# Shaping a minibinder against 5-formyltetrahydrofolate cyclo-ligase

The binder covers a patch of 5-formyltetrahydrofolate cyclo-ligase from Lactobacillaceae where a lysine- and arginine-rich N-terminal helix meets loops bearing glycines, phenylalanines and further basic residues. The binder itself has 69 residues in three helices.

Target sequence: MNENKKLVRKQFISRIQNLVPEDKLRQEATLVTKLTQQKAWQMAKVIAVTMSQGFELNTMSLIKAAQAASKVVVIPRTLPKRQMEFVELNSATKFEKSAFGIQEPVNGQVYLPTDIDLIIVPGVAFTPNGHRLGFGGGYYDRYLARYKGQTISLALSAQVADEEAWPHESFDIDVQQVLTCLDK

Starting binder: SEEEFLEDVVDSIRVMIIMNAPQFKNEEEILKSLRRIFKMDGLSEEQLERYREEFLELFREAKREAAAR

The two are predicted to dock like this:
Amino acid sequence: MNENKKLVRKQFISRIQNLVPEDKLRQEATLVTKLTQQKAWQMAKVIAVTMSQGFELNTMSLIKAAQAASKVVVIPRTLPKRQMEFVELNSATKFEKSAFGIQEPVNGQVYLPTDIDLIIVPGVAFTPNGHRLGFGGGYYDRYLARYKGQTISLALSAQVADEEAWPHESFDIDVQQVLTCLDK
Amino acid sequence: SEEEFLEDVVDSIRVMIIMNAPQFKNEEEILKSLRRIFKMDGLSEEQLERYREEFLELFREAKREAAAR
Repeated sequence: MNENKKLVRKQFISRIQNLVPEDKLRQEATLVTKLTQQKAWQMAKVIAVTMSQGFELNTMSLIKAAQAASKVVVIPRTLPKRQMEFVELNSATKFEKSAFGIQEPVNGQVYLPTDIDLIIVPGVAFTPNGHRLGFGGGYYDRYLARYKGQTISLALSAQVADEEAWPHESFDIDVQQVLTCLDK
Repeated sequence: SEEEFLEDVVDSIRVMIIMNAPQFKNEEEILKSLRRIFKMDGLSEEQLERYREEFLELFREAKREAAAR
């Protein structure tokens, strides 16, 4: 069972890494446009999103769109024991490189789950019905277990999976909506 | 369980190495980060040693693939 998820993660990571850069950019623009059309986005005052890096879906234009719409953007910071918290992103935010090689905020207001209206949930792969294959660390599954707001994921074409692509366990937390480019 | 948690941590590190290998200069730097991760999760150096060579082989492969692009 766990071996199947490990294999599927490796396959989808390779698919993402092999996206043609121009196609990736076009899809990212389409997905941000679709996101801004959602009621969950329009009503949200506080939006949680990752600061992407590498071959991940690039979140910078999404962050800029949220700031231009006067929304508060909060970004994750890892804590011991696979916990995390979200910290406000603003011009005063300072960063340090984490043990995972990513930049994390070291100052700023921490927002509680009840303060966050919408979380843009990352993952390796998604099914159209909302199943999510995470990066294996369980950070979002743990956080989402105590979160009652809205969840949306943005899926590049390389990240869209068939419903049966991996086993879905009861402890896996689905996202409420997956946006894709396939819907046209 | 404790062994399931260890397996989850190990899986997340495999993904992290594949995705973030270019962020680490060399094997010494990534090993330092791995020790920090295990410590943050309450795992021992002995538990890390069980996977150390697998992680380094994966790192070398990920660095080679990044250089080929």

Every structure and every effect on binding described here comes from computation, and none is measured. Each variant is built on the baseline, the best design so far, and compared with it.

## The glycine-rich loop and the N-terminal helix

Do S12G and R36Q improve or worsen predicted binding? They improve it, and both enter the baseline. Binder S12 hydrogen-bonds to target R82 and rests against G136, whereas glycine only grazes R82 and the F135–G137 loop. Binder position 36 meets target A99 either way, and binder Q23 and F24 gain contact with target G101 and F100, respectively. Removing the serine side chain may let the helix settle better, though neither mutation is tested alone.

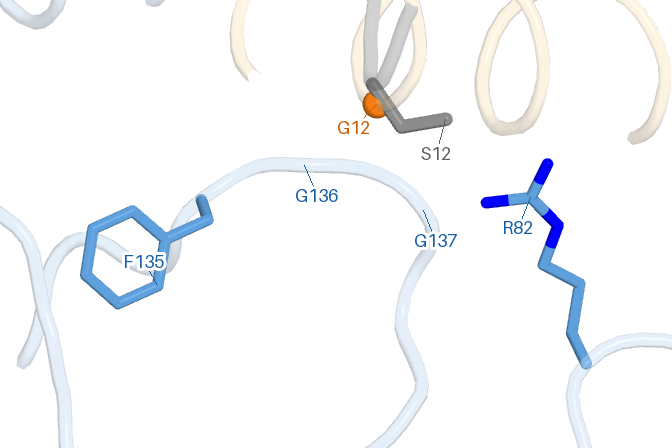
S12G, with the old side chain in gray, the new residue in orange and target R82 and F135–G137 in blue. Dashes in these pictures mark polar contacts in a single prediction; the discussion ignores those that don't recur across predictions.

Do E7D, E54Q and E61Y favor or disfavor binding? They are predicted to disfavor it. The shorter aspartate loses binder E7's hydrogen bond to target N2, and binder positions 54 and 61 give up faint contacts with target K6 and K10. Removing negative charge near this basic helix may also contribute.

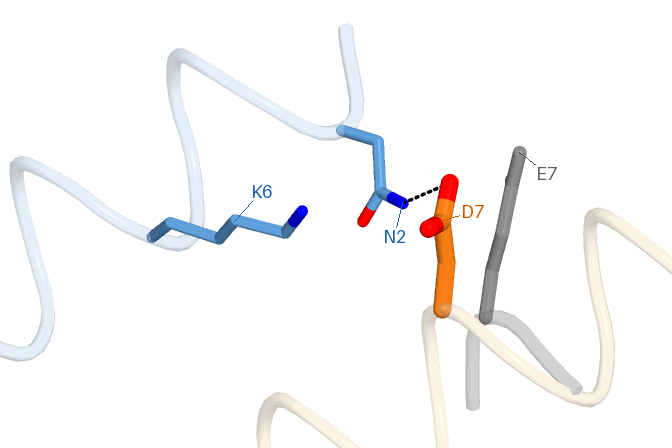
E7D beside target N2 and K6.

## Around target F100 and R82

Is the variant with R14K and N20V predicted to be the better binder? No, it is predicted worse. Valine lies against target F100 and I102 but cannot reproduce asparagine's hydrogen bond to the F100 backbone. Lysine keeps a positive charge near target K6, while binder D11 switches its salt bridge from target R9 to K6.

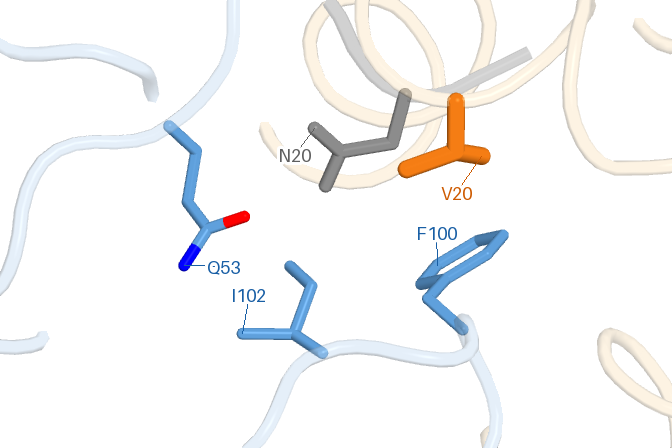
N20V among target Q53, F100 and I102.

Would R14K, I37V and E61I be worth keeping? No, predicted binding declines. The smaller V37 keeps target F100 but loses A99, and I61 drops a faint contact with target K10. Binder D11 again trades target R9 for K6, suggesting a link to the shared R14K, and binder N20 loses its bond to the target backbone.

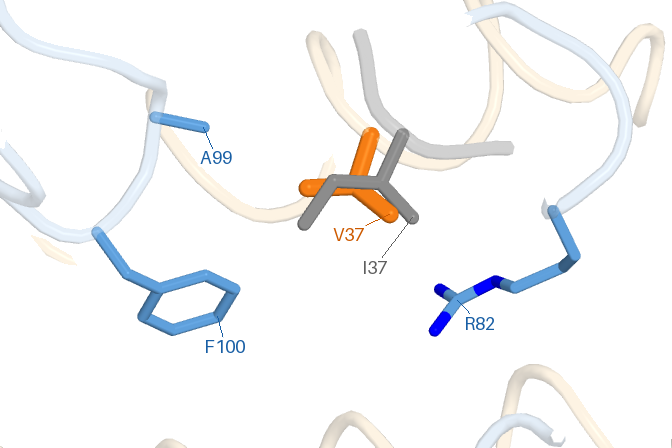
I37V with target R82, A99 and F100.

In the model, do F5L, D41Y, E54D and E61V tighten or loosen the complex? They loosen it greatly. Binder D41 forms a salt bridge with target R82 and hydrogen-bonds to the K81 and R82 backbone. Tyrosine gives these up, instead leaning on R82 and bonding to target Y139. Binder L5 keeps target R82 but loses phenylalanine's reach to K81 and R142. A poorer hold on this basic patch probably explains the decline.

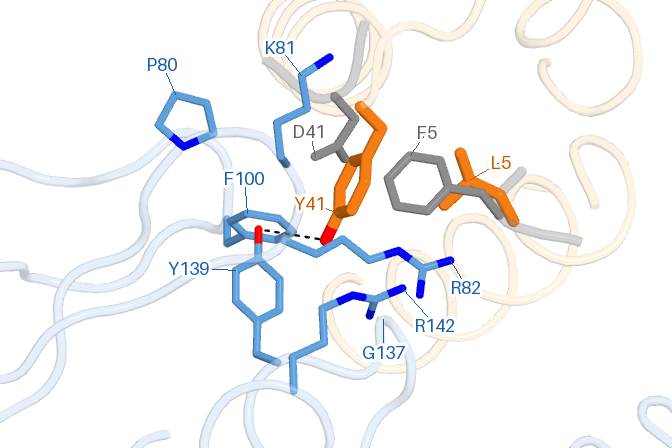
D41Y and F5L with target K81, R82, Y139 and R142.

Suppose D11F, M40I and E54W are introduced: what happens to binding? It is predicted to weaken sharply, and the binder can no longer be placed reliably. In the baseline, binder D11 pairs with target R9, and the backbone of binder M40 bonds to that of target K81. Phenylalanine cannot make that salt bridge, but the cause remains uncertain.

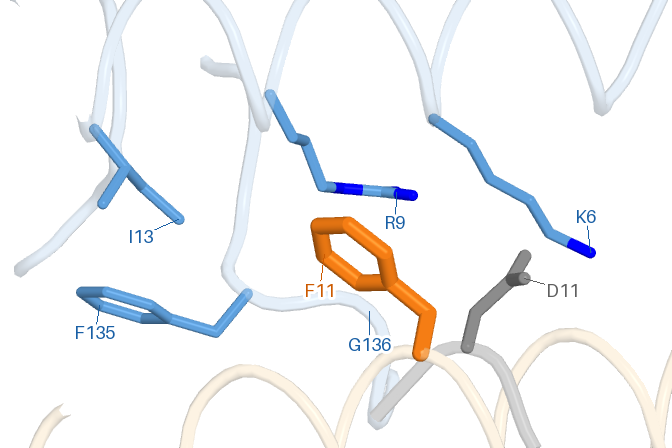
D11F with target K6, R9, I13 and F135.

Do E7D, V9A, R14G and M16L improve or worsen predicted binding? They worsen it. Binder D7 loses the bond to target N2, binder A9 only brushes target R82, and binder G14 leaves target K6. Leucine at 16 still meets target F100. Any relief of charge repulsion at position 14 seems insufficient to offset the lost contacts.

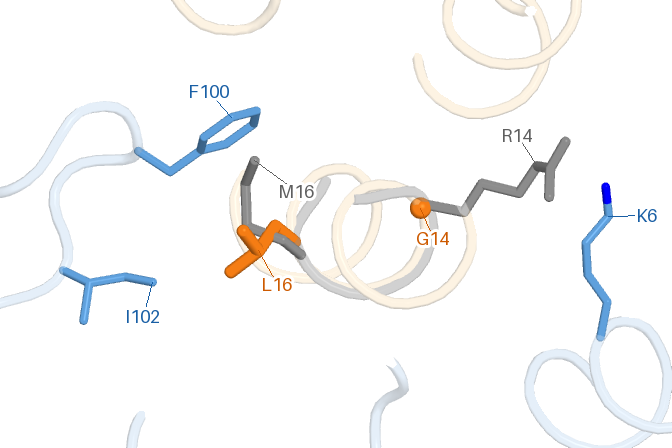
M16L and R14G with target K6, F100 and I102.

Do G12Q and D41P favor or disfavor binding? They strongly disfavor it in the model, which finds no dependable arrangement for the complex. Glutamine may crowd the target's glycine-rich loop, while proline removes the carboxylate that holds target K81 and R82 and may distort the second helix.

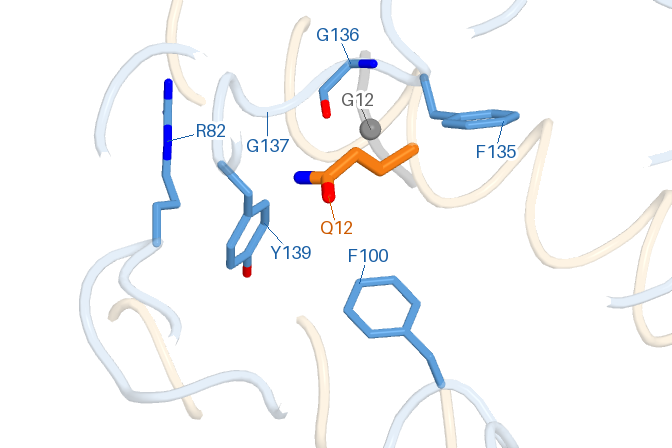
G12Q with target R82, F100 and F135–G137.

Is the variant with N20R, I30L and M40F predicted to be the better binder? Yes, and all three mutations join the baseline. Binder M40's backbone bond to target K81 gives way to an aromatic ring lying across target T78, L79, P80 and A99. Binder R20 preserves the hydrogen bond to the target's F100 backbone, and position 30 makes no lasting contact before or after. Burying the ring may help, but its share is not isolated.

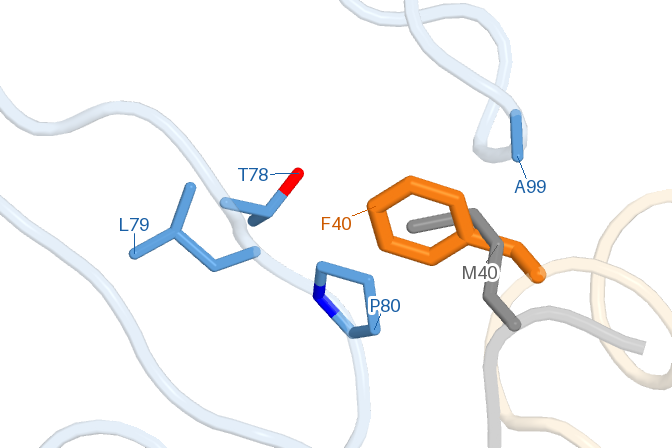
M40F beside target T78, L79, P80 and A99.

Would G12S, I13P, I18N and F40M be worth adopting? No, predicted binding falls steeply. Methionine trades the ring's contacts for the earlier backbone bond, and binder N18 retains target I13 but loses K10. Serine puts a side chain back against target G136. Proline at binder position 13 probably disturbs the first helix, which carries much of the interface.

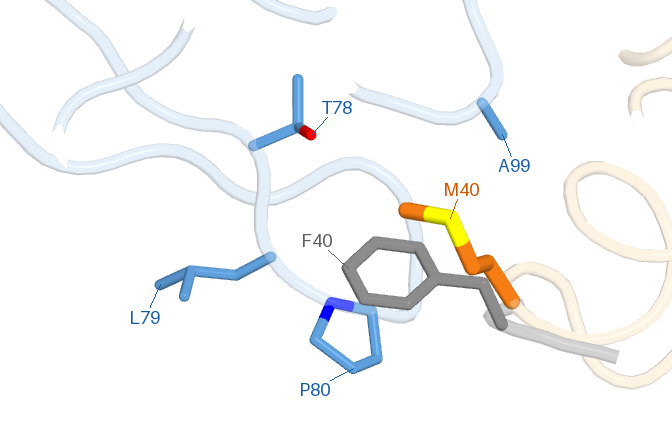
F40M beside target T78, L79, P80 and A99.

## Target F135 to R142 and the neighboring loops

Do D8N, V9W, G12T and I37M tighten or loosen the modelled complex? They loosen it considerably. Neutral N8 loses the salt bridge to target R142, binder D41 loses its bridge to target R82, and binder M37 leaves target A99. Threonine bonds to the target's G136 and G137 backbone and tryptophan reaches F100, but these gains apparently cannot compensate.

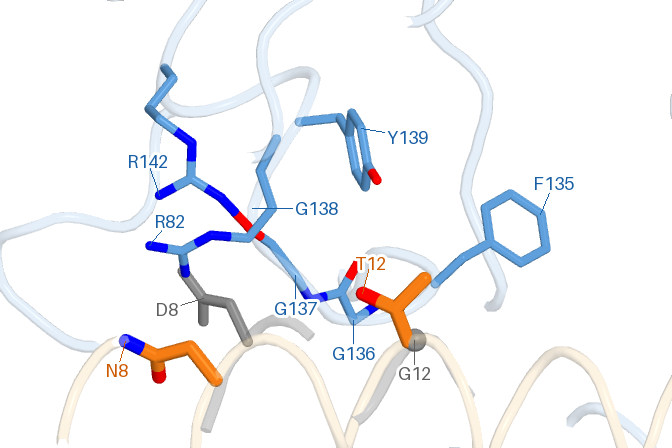
G12T and D8N with target R82, G136, G137 and R142.

Suppose V15T, N26D, I37V and E46A are introduced: what happens? Predicted binding changes little, so the baseline stays. Threonine exchanges contact with target I13 for a hydrogen bond to the F135 backbone, and binder V37 loses target A99. Gains and losses may cancel. Binder positions 26 and 46 make no stable contact in either form.

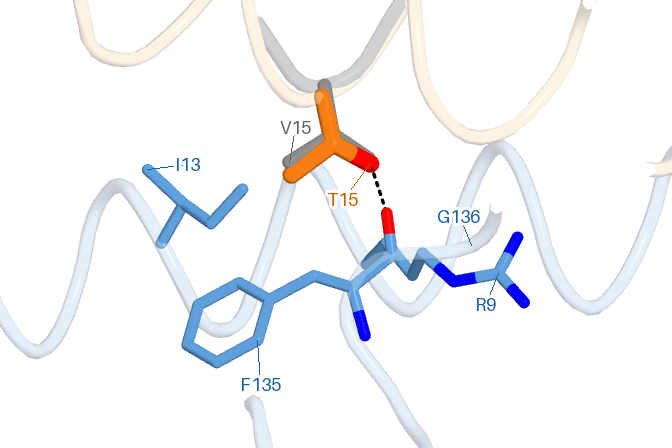
V15T with target R9, I13, F135 and G136.

Do D8E, R14W, F40E and D41P improve or worsen predicted binding? They make it much worse. Binder E8 keeps the bridge to target R142 and adds a backbone bond to G137, while tryptophan lies along target K6 and K10. However, binder positions 40 and 41 both let go of the target's T78–R82 stretch, the likeliest source of the damage.

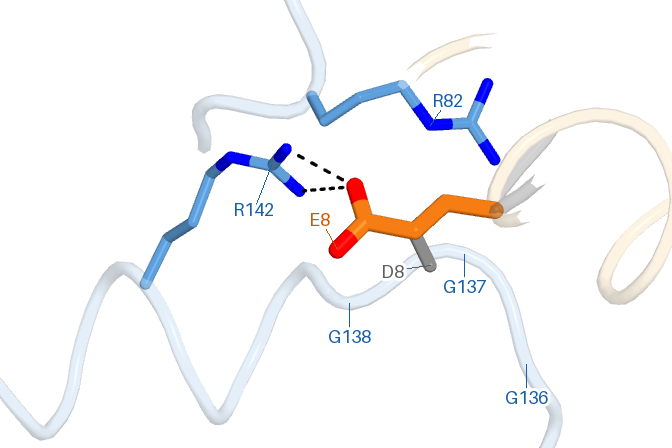
D8E with target R82, G136–G138 and R142.

Do F5Q, R20W and S33F favor or disfavor binding? They are predicted to disfavor it heavily. Binder Q5 retains target K81 but loses R82, whose flat guanidinium group suits an aromatic neighbor. Tryptophan forfeits the bond to the target's F100 backbone and merely skims Q53. Binder F33 spreads over target A99–G101, possibly displacing binder I37, which loses its A99 contact.

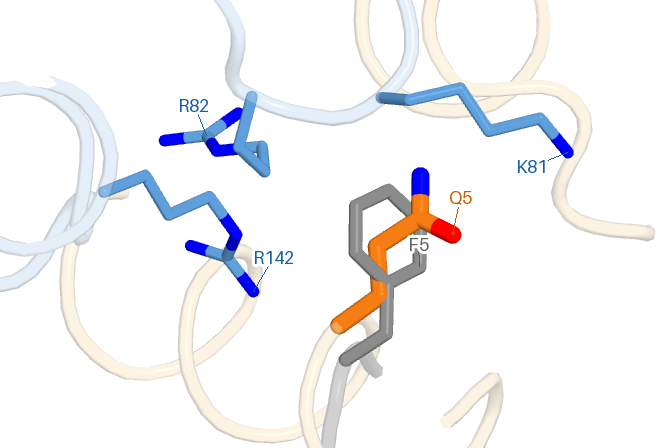
F5Q beside target K81, R82 and R142.

Is the variant with E4A, D8Q and F40M predicted to be the better binder? No, it is predicted comparable and is not carried forward. Binder Q8 replaces the salt bridge to target R142 with a hydrogen bond and adds contact with G138. Methionine again swaps ring contacts for the backbone bond to target K81, and binder position 4 stays uninvolved. Neither a charge at 8 nor a ring at 40 appears indispensable.

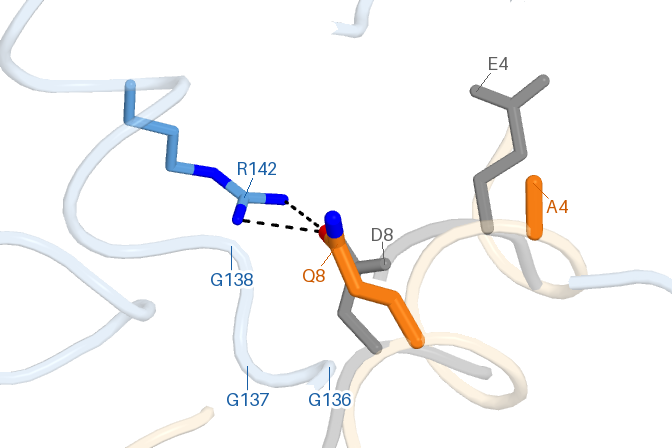
D8Q and E4A with target G136–G138 and R142.

Would D8E, V15T, S33A and I37V be worth keeping? Yes, predicted binding improves, and this variant becomes the baseline. Binder E8 keeps target R142 while adding a backbone bond to G137 and contact with G138, and binder T15 bonds to the target's F135 backbone. Binder A33 settles against target A99 as binder V37 leaves it, and binder F24, L30 and L34 close around target F100. Since V15T and I37V appear in an earlier neutral variant, D8E or S33A may make the difference, perhaps in combination with them.

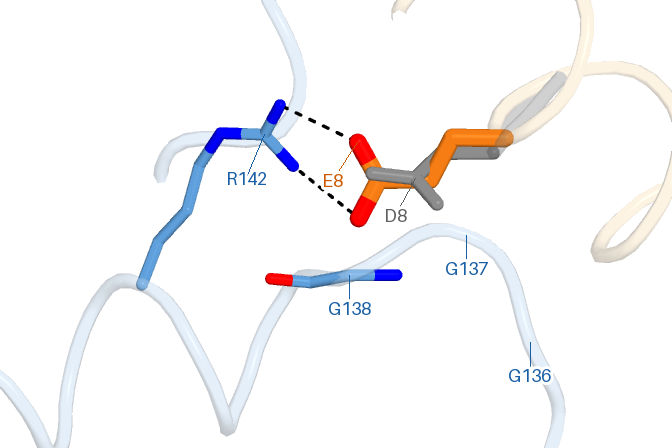
D8E beside target G136–G138 and R142.

Do G12S and F24H tighten or loosen the modelled complex? They loosen it. Serine regains its hydrogen bond to target R82, but binder E8 loses its packing against target G137 and G138, and binder D41 loses its bond to the R82 backbone. Histidine still meets target F100. Even a small side chain at 12 may unsettle its surroundings, though the more polar ring at 24 could also contribute.

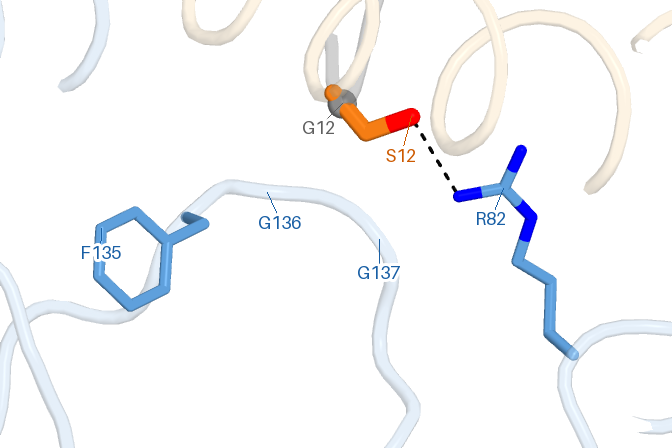
G12S with target R82 and F135–G137.

## The binder's second helix

Suppose L30I, A33I and L34V are introduced: what happens to binding? Little change is predicted, and the baseline stands. Binder I33 takes up contact with target F100 in place of A99, while binder positions 16, 24, 30 and 34 withdraw from that ring. New hydrogen bonds, from binder G12 to target G136 and binder Q36 to target A99, may balance the loss.

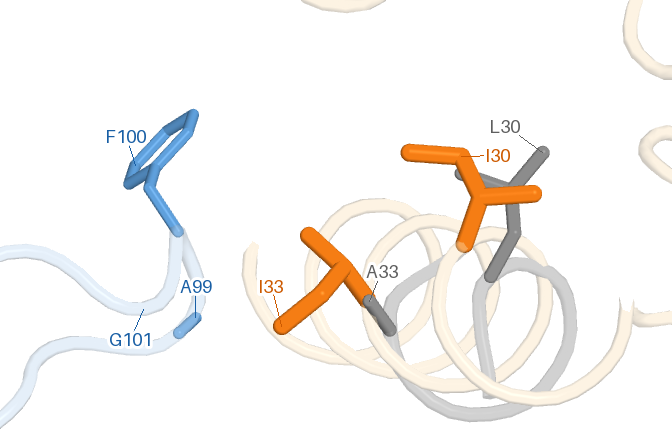
A33I and L30I with target A99, F100 and G101.

## The whole interface

The best design carries D8E, S12G, V15T, N20R, I30L, S33A, R36Q, I37V and M40F. It is predicted to bind far better than the starting design, and its interface is modelled with confidence.

Final binder: SEEEFLEEVVDGIRTMIIMRAPQFKNEEELLKALRQVFKFDGLSEEQLERYREEFLELFREAKREAAAR

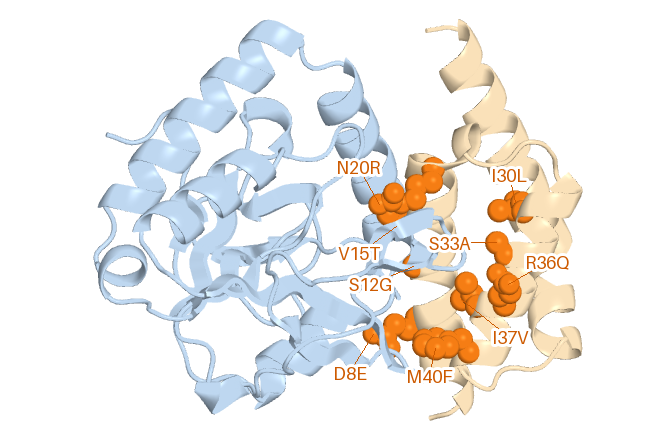
The final complex, with the target in pale blue, the binder in pale orange and side chains that differ from the start as orange spheres.

The predictions favor acidic binder residues facing the target's basic ones: D41 against R82 and the adjoining backbone, E8 against R142, and D11 against R9. Glutamine also seems tolerated at 8. Beside the glycine-rich loop they favor glycine at binder position 12, with T15 bonding to the target's F135 backbone. At 20, they favor a polar side chain able to hydrogen-bond, and the final R20 pairs with target E56.

Nonpolar side chains carry much of the rest. Binder F5 covers target K81, R82 and R142, binder I18 and M19 meet target I13, and binder F40 lies on target T78–P80, although methionine can serve at 40. Target F100 is surrounded by binder M16, I17, F24, L30, L34 and V37, a cluster that tolerates some rearrangement.

The changes to avoid, all inferred from combined mutations, are losing the acid at 11 or 41, adding a side chain at 12, replacing the ring at 5, making position 20 hydrophobic and putting proline in the contacting helices. Every variant that replaces binder E7, V9 or R14 is also predicted to bind less well, so the predictions favor leaving them in place.